Mutating a nanobody against an Acidianus HEPN domain protein

The starting design is a 113-residue nanobody (VHH) modelled against helices and a connecting loop of a HEPN domain-containing protein from Acidianus. Every structure and binding outcome here is computed, not measured.

Target: MMLIRTSAEIYLEEADEFLNKGDLVDACEKYYKAARESIILLAYKYNIHGDNIEDIVTKLAEILGDNIISYWAGASLLYTARKELDAELIKMYRQDVVELVNLANEKFNS

Starting nanobody: DVQLQASGGGSVQAGGSLRLSCVASQNISDLIMMGWYRQVPGSQRERVALIPPRHTSYAGSVEGRFTISRDNAKNSIYLQMNNLKPEDSAVYYCRAINSNAYWGQGTQVTVSS

Computed backbone of the complex, before any changes:
Amino acid sequence: MMLIRTSAEIYLEEADEFLNKGDLVDACEKYYKAARESIILLAYKYNIHGDNIEDIVTKLAEILGDNIISYWAGASLLYTARKELDAELIKMYRQDVVELVNLANEKFNS
Amino acid sequence: DVQLQASGGGSVQAGGSLRLSCVASQNISDLIMMGWYRQVPGSQRERVALIPPRHTSYAGSVEGRFTISRDNAKNSIYLQMNNLKPEDSAVYYCRAINSNAYWGQGTQVTVSS
């Protein structure tokens, strides 16, 4: 069965390219975009509406479990602290983005 | 808006230990990240240790010797510095980040051979 690549997956790959080149700020911004897109895809799948993305994440957590709140917090940290993070920390918080992207890809293709 | 007060610097001989403290004026649980940086005269400030949620990171030159920790009840972070070397001599700065970024006043660490 052929799986459709999500826009969030594409952004994650682009973020990884920036990280590998040592463009750390650009990597963080693109990781955040991948996470944000993942939330949007999930909101669409579950017909969730909200005033802002944090509201949407809270509602999604009621359906998908509280880990989504933690993953979104890691992605938000990548954006907010993007000028301060080293590559090692970026790789650690990248895992939160990967969880969101994989979740969105799993639910979007099901 | 966040005020940071660093303390605990001093003079020690090589192989000695010091513990730095940084007290924040707001609940550190509301901060996105805190950390320690250091600066030798004539150089840029360099990262020493960072303590964002769930993770820590250390400069390679201090890994295994320094430990960053957090005490939310005291609105403080700490840097335990063991097996100090002369090249660790610097002014150490506390940093905090929320929607803005803040520096504390430096505290001098001097390690003699």
């Amino acid at each position: 069965m052929m799986l459709i690549r999500t826009s969030a997956e594409i952004y994650l790959e682009e973020a990884d390219e920036f990280l590998n080149k040592g463009d750390l700020v650009d990597a963080c911004e693109k990781y955040y975009k991948a996470a944000r897109e993942s939330i949007i895809l999930l909101a669409y799948k579950y017909n969730i509406h909200g005033d802002n993305i944090e509201d949407i994440v809270t509602k999604l957590a009621e359906i998908l479990g509280d880990n989504i709140i933690s993953y979104w917090a890691g992605a938000s940290l990548l954006y907010t602290a993007r000028k301060e993070l080293d590559a090692e920390l970026i790789k650690m918080y990248r895992q939160d983005v990967v969880e969101l992207v994989n979740l969105a890809n799993e639910k979007f293709n099901s | 808006d966040v005020q940071l007060q660093a303390s605990g610097g001093g003079s020690v001989q090589a192989g000695g230990s010091l513990r730095l403290s940084c007290v924040a004026s707001q609940n550190i649980s509301d901060l996105i990240m805190m950390g320690w940086y250091r600066q030798v005269p004539g150089s840029q400030r360099e990262r020493v240790a960072l303590i964002p949620p769930r993770h820590t990171s250390y400069a390679g030159s201090v890994e295994g010797r320094f430990t960053i920790s957090r005490d939310n009840a005291k609105n403080s972070i700490y840097l335990q510095m063991n097996n100090l070397k002369p090249e660790d001599s610097a002014v150490y700065y506390c940093r905090a980040i929320n929607s803005n970024a803040y520096w504390g006043q430096g505290t001098q660490v001097t390690v003699s051979s």

Numbering runs sequentially along each chain, not by an antibody scheme. The target's loop residue Glu84 is surrounded by binder side chains: Arg95 (CDR3) forms a salt bridge, Met33 (CDR1) and Ile97 (CDR3) press against it, and framework Tyr37 and Arg47 hydrogen-bond to its side chain and backbone, respectively. The binder's Ile32 (CDR1) rests on the target's helical Leu77 and Thr80. CDR2, from Leu50 to Ser57, covers the target's Leu89, Met92 and Tyr93, with polar links to Asp86 and Asp96 on either side.

1. If P53Y goes ahead, the working design, for now the starting sequence, is predicted to remain the better binder. Pro53 in CDR2 lies against target Leu77, and its backbone hydrogen-bonds to target Tyr93. The variant cannot be placed reliably, so a loss of proline's rigidity is only a possible cause.

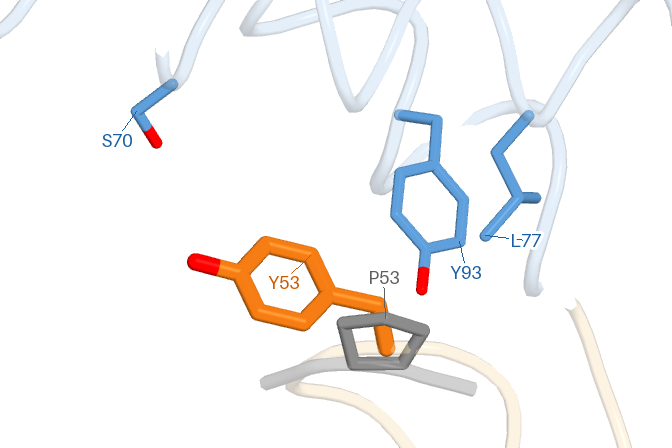
P53Y near target Ser70, Leu77 and Tyr93, with the old side chain gray, the new one orange and target residues blue. Throughout, dashed lines are the polar contacts of just the one model drawn; the discussion ignores those that don't recur across predictions.

2. The L50N variant's predicted affinity for the target decreases. Leu50 in CDR2 makes a hydrophobic contact with target Leu89, and a polar amide is probably a poor substitute. No dependable binding arrangement emerges for the variant.

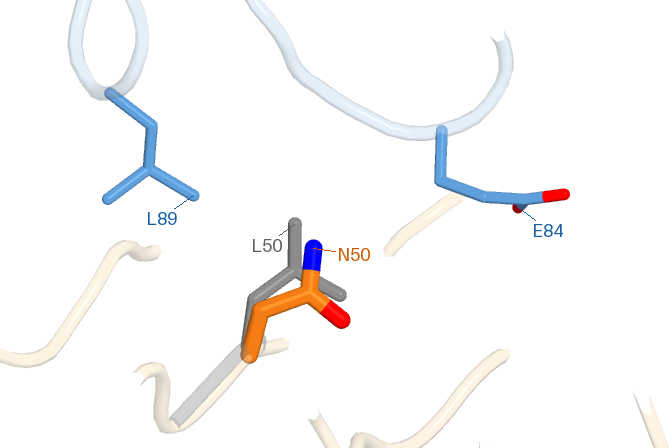
L50N laid onto the working design's pose, beside target Glu84 and Leu89.

3. Compared with the working design, the binder carrying P52V, P53G and H55Y shows a predicted loss of affinity. The original CDR2 residues together cover target Leu77, Leu89, Met92 and Tyr93, while the new contacts are uncertain. Removing both prolines may loosen the loop, but no single mutation can be blamed.

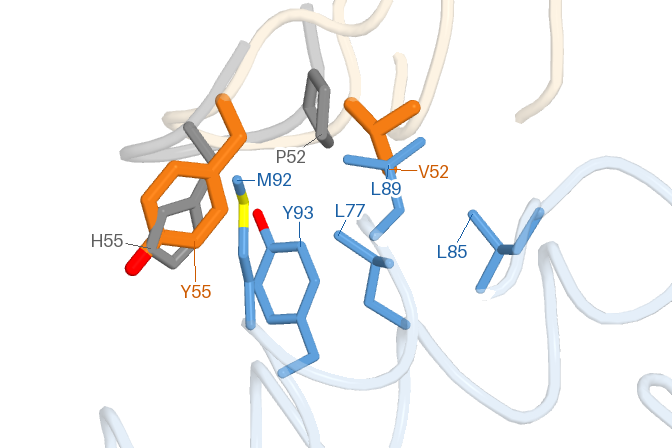
P52V and H55Y with target Leu77, Leu85, Leu89, Met92 and Tyr93.

4. L50E, modelled against the target: a large regression from the working design. The variant has no trustworthy placement. A carboxylate here would likely give up the hydrophobic contact with target Leu89 and repel nearby target Glu84.

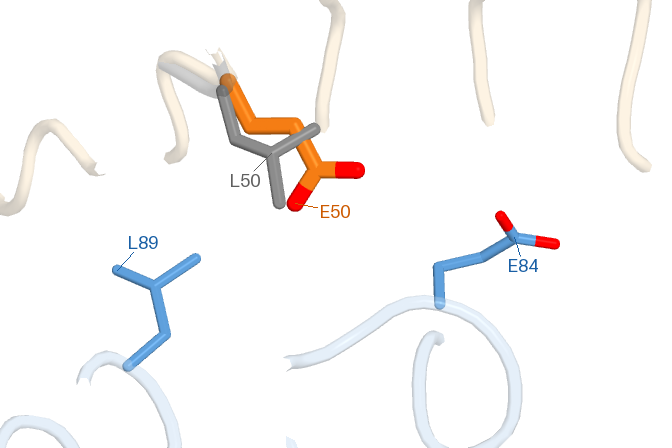
L50E superimposed on the working design's pose, with target Glu84 and Leu89.

5. Carrying P53I and R54Y, the binder is impaired in predicted binding. Arg54 in CDR2 forms a salt bridge with target Asp96 that tyrosine cannot reproduce, and the proline against target Leu77 goes too. Either could matter, and the modelled complex is too uncertain to tell.

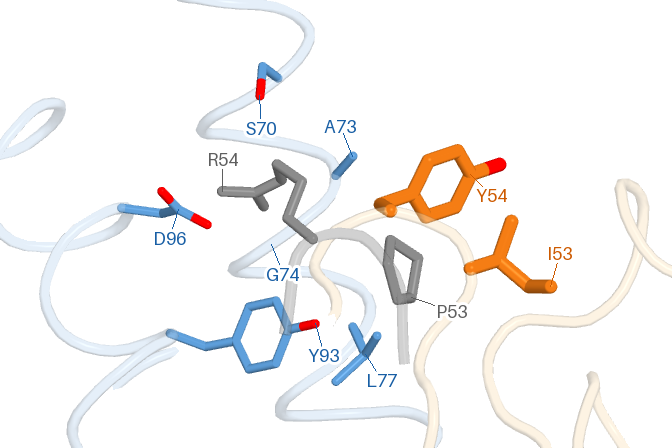
P53I and R54Y laid onto the working design's pose, with target Ser70, Ala73, Gly74, Leu77, Tyr93 and Asp96.

6. According to the prediction, P53L makes the binder worse at holding the target. Leucine could in principle take over proline's contact with target Leu77, yet the variant does not dock convincingly. Hydrophobicity alone seems insufficient here.

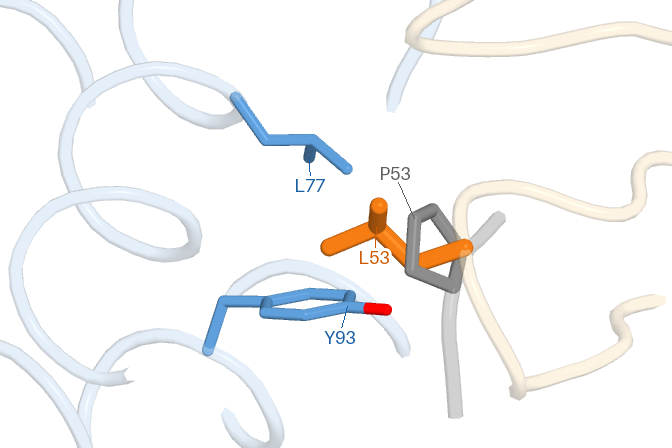
P53L beside target Leu77 and Tyr93.

7. If M33I, T56I and I97L go ahead, the working design is expected to stay the better binder. The binder's Met33 and Ile97 flank target Glu84, while Thr56 in CDR2 only grazes target Leu89. The variant's contacts cannot be read reliably, which leaves the cause open.

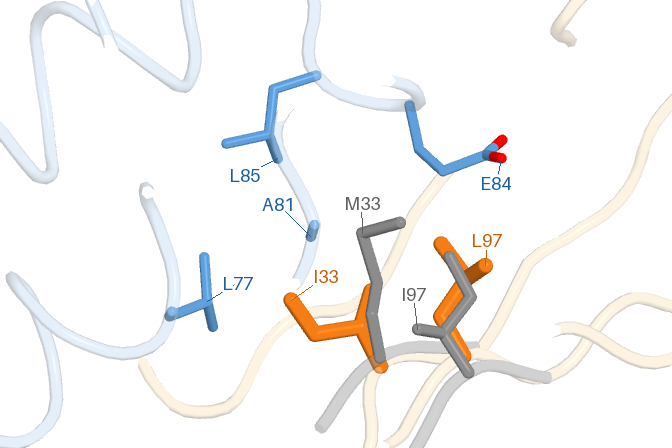
M33I and I97L overlaid on the working design's pose, with target Leu77, Ala81, Glu84 and Leu85.

8. With M33L and I97L, predicted affinity for the target increases. The binder's Leu33 keeps the contact with target Glu84, while Leu97 meets the target's helical Ala81 instead of Glu84, plausibly a better partner for a hydrocarbon side chain. Neither mutation is tested alone, though the loss in step 7 now appears to involve M33I, T56I or both. M33L and I97L enter the working design.

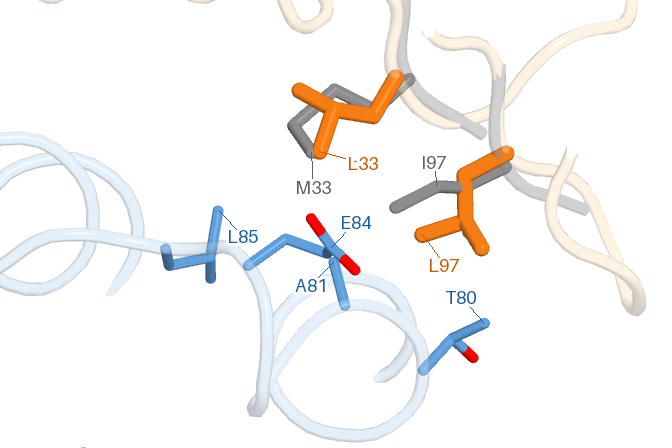
M33L and I97L with target Thr80, Ala81, Glu84 and Leu85.

9. Compared with the new working design, the binder carrying P53Y shows essentially no change in predicted affinity. Tyr53 keeps the backbone hydrogen bond to target Tyr93 and reaches target Ala73. Binder Pro52 takes up the contact with target Leu77, and binder Leu33 leaves target Glu84. The mutation that hurt in step 1 is tolerated here, so its effect seems to depend on the surrounding sequence. It is not kept.

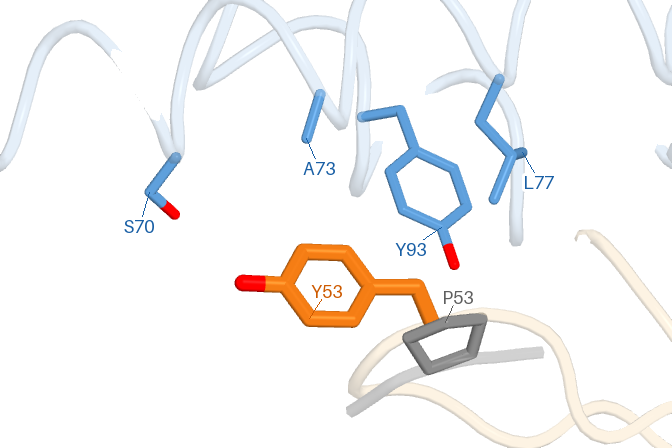
P53Y with target Ser70, Ala73, Leu77 and Tyr93.

10. P52I, modelled against the target: about level with the working design. Like proline, isoleucine sits against target Leu89 and Tyr93. Target Asp86 gains a salt bridge from binder Arg47 but loses its hydrogen bond with Ser57, and binder Leu50 parts from target Leu89. These changes may offset one another, and Pro52 stays.

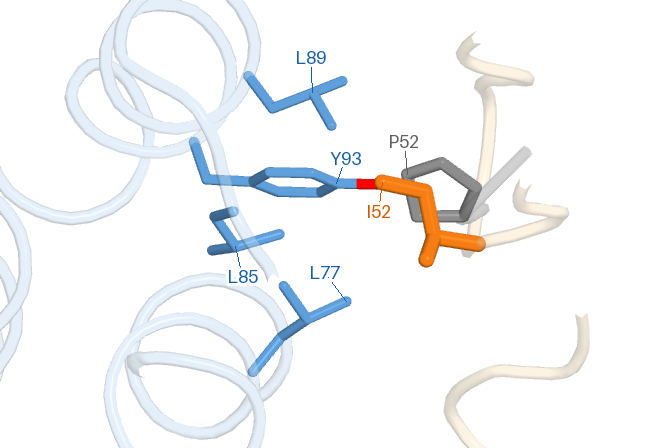
P52I among target Leu77, Leu85, Leu89 and Tyr93.

11. Carrying L33V, H55I and S57N, the binder is severely impaired in predicted binding. Beforehand, Leu33 touches target Glu84, His55 lies on target Met92 and Tyr93, and Ser57 hydrogen-bonds to target Asp86. No credible complex results, and the loss cannot be divided among the mutations.

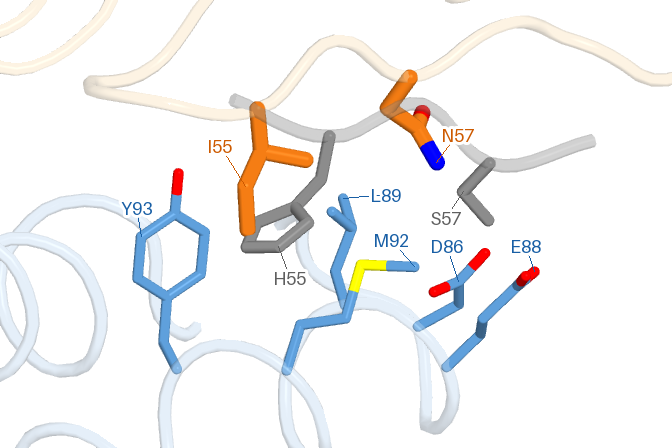
H55I and S57N with target Asp86, Glu88, Leu89, Met92 and Tyr93.

12. According to the prediction, S57K makes the binder much worse at holding the target. The small Ser57 fits against target Leu89 while bonding to target Asp86. Lysine might seem to suit an acidic neighbor, but it may be too long for this spot; the variant's placement is too doubtful to check.

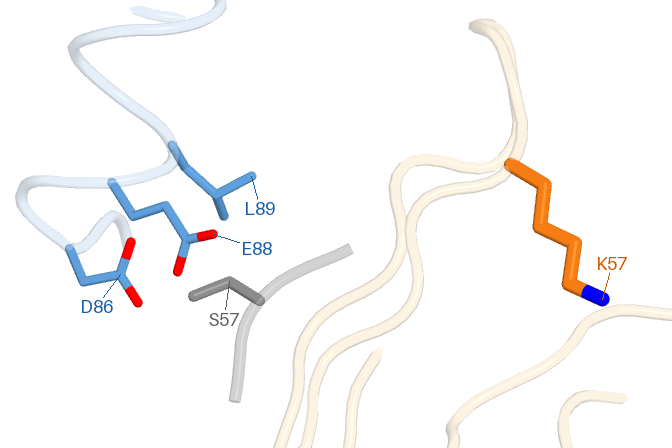
S57K laid onto the working design's pose, near target Asp86, Glu88 and Leu89.

13. If L50V goes ahead, the working design is predicted to remain the stronger binder. Valine is hydrophobic but shorter, and may fail to reach target Leu89, although its contacts are unresolved. With steps 2 and 4, this suggests that both leucine's shape and its nonpolar character matter.

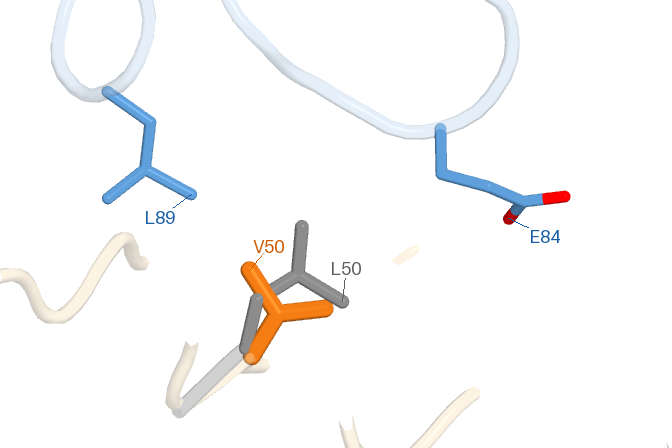
L50V overlaid on the working design's pose, beside target Glu84 and Leu89.

14. The P53R variant's computed affinity for the target drops sharply, and no reliable arrangement is found. Proline's neighbors are target Leu77 and Tyr93. A charged group probably suits this nonpolar patch less than the uncharged leucine and tyrosine tried earlier.

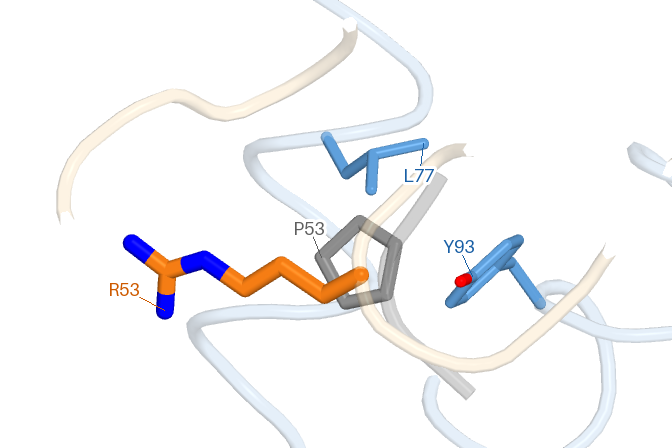
P53R next to target Leu77 and Tyr93.

15. Compared with the working design, the binder carrying I32V shows a predicted gain in affinity. This CDR1 side chain rests on target Leu77 and Thr80 both before and after, so the contacts do not explain the gain. The smaller valine may simply fit the helix more easily. I32V is carried forward.

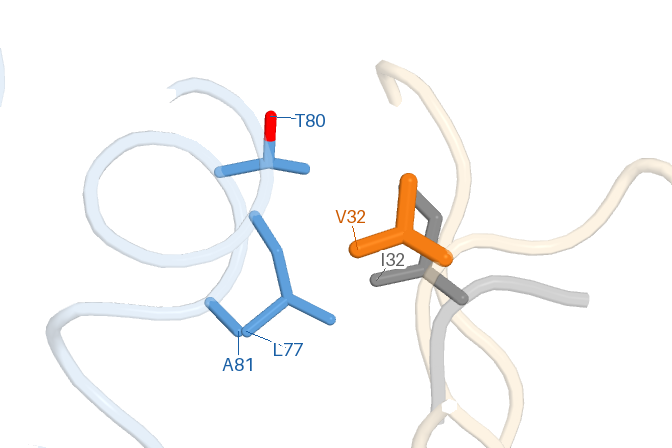
I32V against target Leu77, Thr80 and Ala81.

16. H55G, R95K and N98D, modelled against the target: a large improvement on the working design. Gly55 gives up histidine's packing on target Met92 and Tyr93 and only brushes Leu89 and Met92. Lys95 preserves the salt bridge to target Glu84, and Asp98 in CDR3, like the asparagine before it, just skims target Thr80. In the binder, the backbone hydrogen bond to target Tyr93 passes from Pro53 to Arg54, and Leu33 loses contact with target Glu84. Glycine may let CDR2 settle differently, but no mutation is isolated. All three are kept.

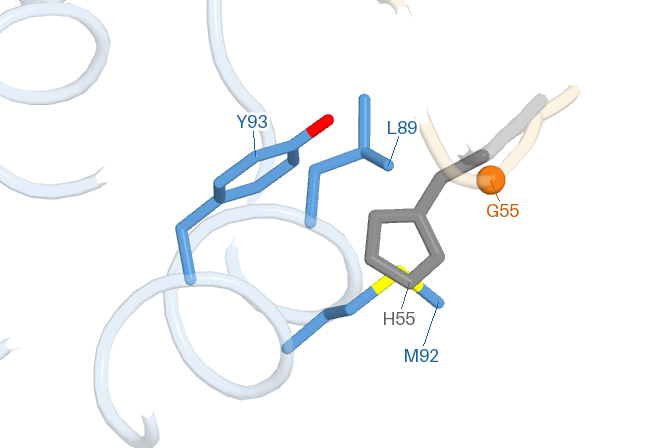
H55G with target Leu89, Met92 and Tyr93.

17. Carrying K95H, the binder is improved in predicted binding. The salt bridge to target Glu84 gives way to a hydrogen bond and close packing from His95, while binder Pro53 loses its contact with target Leu77. A compact polar ring may fit the glutamate better than a flexible lysine does. K95H joins the working design.

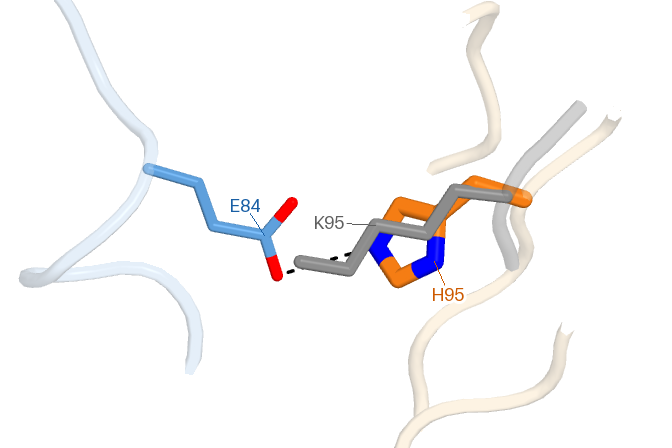
K95H beside target Glu84.

18. According to the prediction, V32I and P52A together make the binder worse at holding the target. Ile32 still meets target Leu77 and Thr80. Ala52 retains target Tyr93 but not Leu89, and binder Leu50 loses a contact with target Glu84. Reversing step 15 and thinning the CDR2 packing could both contribute. Neither mutation is kept.

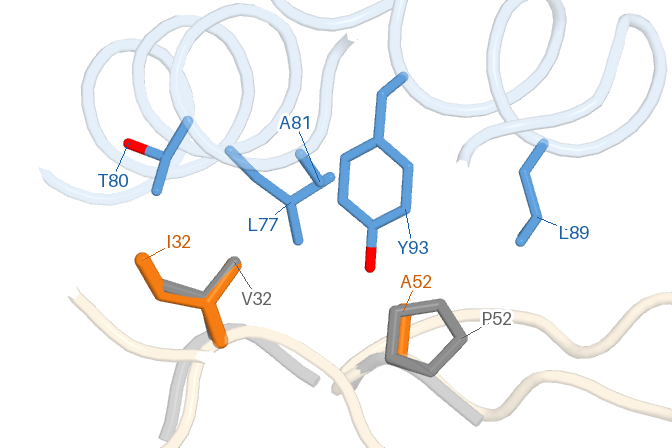
V32I and P52A with target Leu77, Thr80, Ala81, Leu89 and Tyr93.

The best design is the one from step 17, which differs from the start by I32V, M33L, H55G, R95H, I97L and N98D. Its interface is modelled with confidence, and it is predicted to bind far better than the starting nanobody.

Final nanobody: DVQLQASGGGSVQAGGSLRLSCVASQNISDLVLMGWYRQVPGSQRERVALIPPRGTSYAGSVEGRFTISRDNAKNSIYLQMNNLKPEDSAVYYCHALDSNAYWGQGTQVTVSS

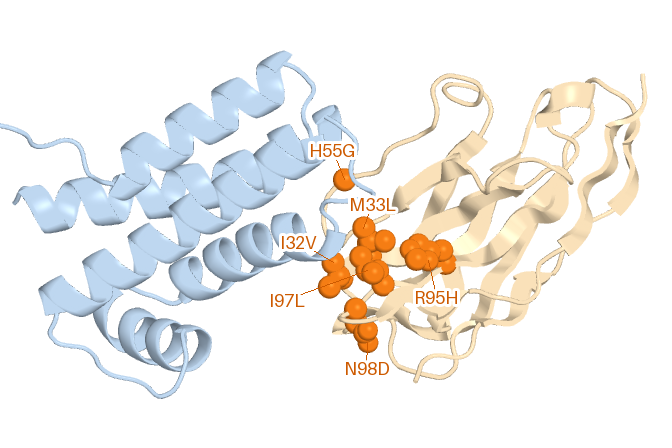
The whole final complex, with the target pale blue, the binder pale orange and side chains that differ from the start as orange spheres.

The predictions favor a binder that surrounds target Glu84 with hydrogen-bonding groups: Tyr37 and His95 for its side chain, and Arg47 for its backbone. At position 95, histidine does better than a salt-bridging lysine. Around this polar center they favor modest nonpolar side chains, with Val32 and Leu97 on the target helix bearing Leu77, Thr80 and Ala81, and Leu50 and Pro52 over the patch formed by target Leu89 and Tyr93. Binder Arg54 supplies a positive partner for target Asp96, and a small Ser57 fits beside target Leu89. The binder's Leu33, Gly55, Leu97 and Asp98 are supported only as parts of combinations.

The predictions disfavor a polar or shorter residue at binder position 50, and no tested replacement improves on Pro52 or Pro53. Above all, they argue against new charged side chains where CDR2 meets the target's nonpolar surface, as with Glu50, Arg53 and Lys57.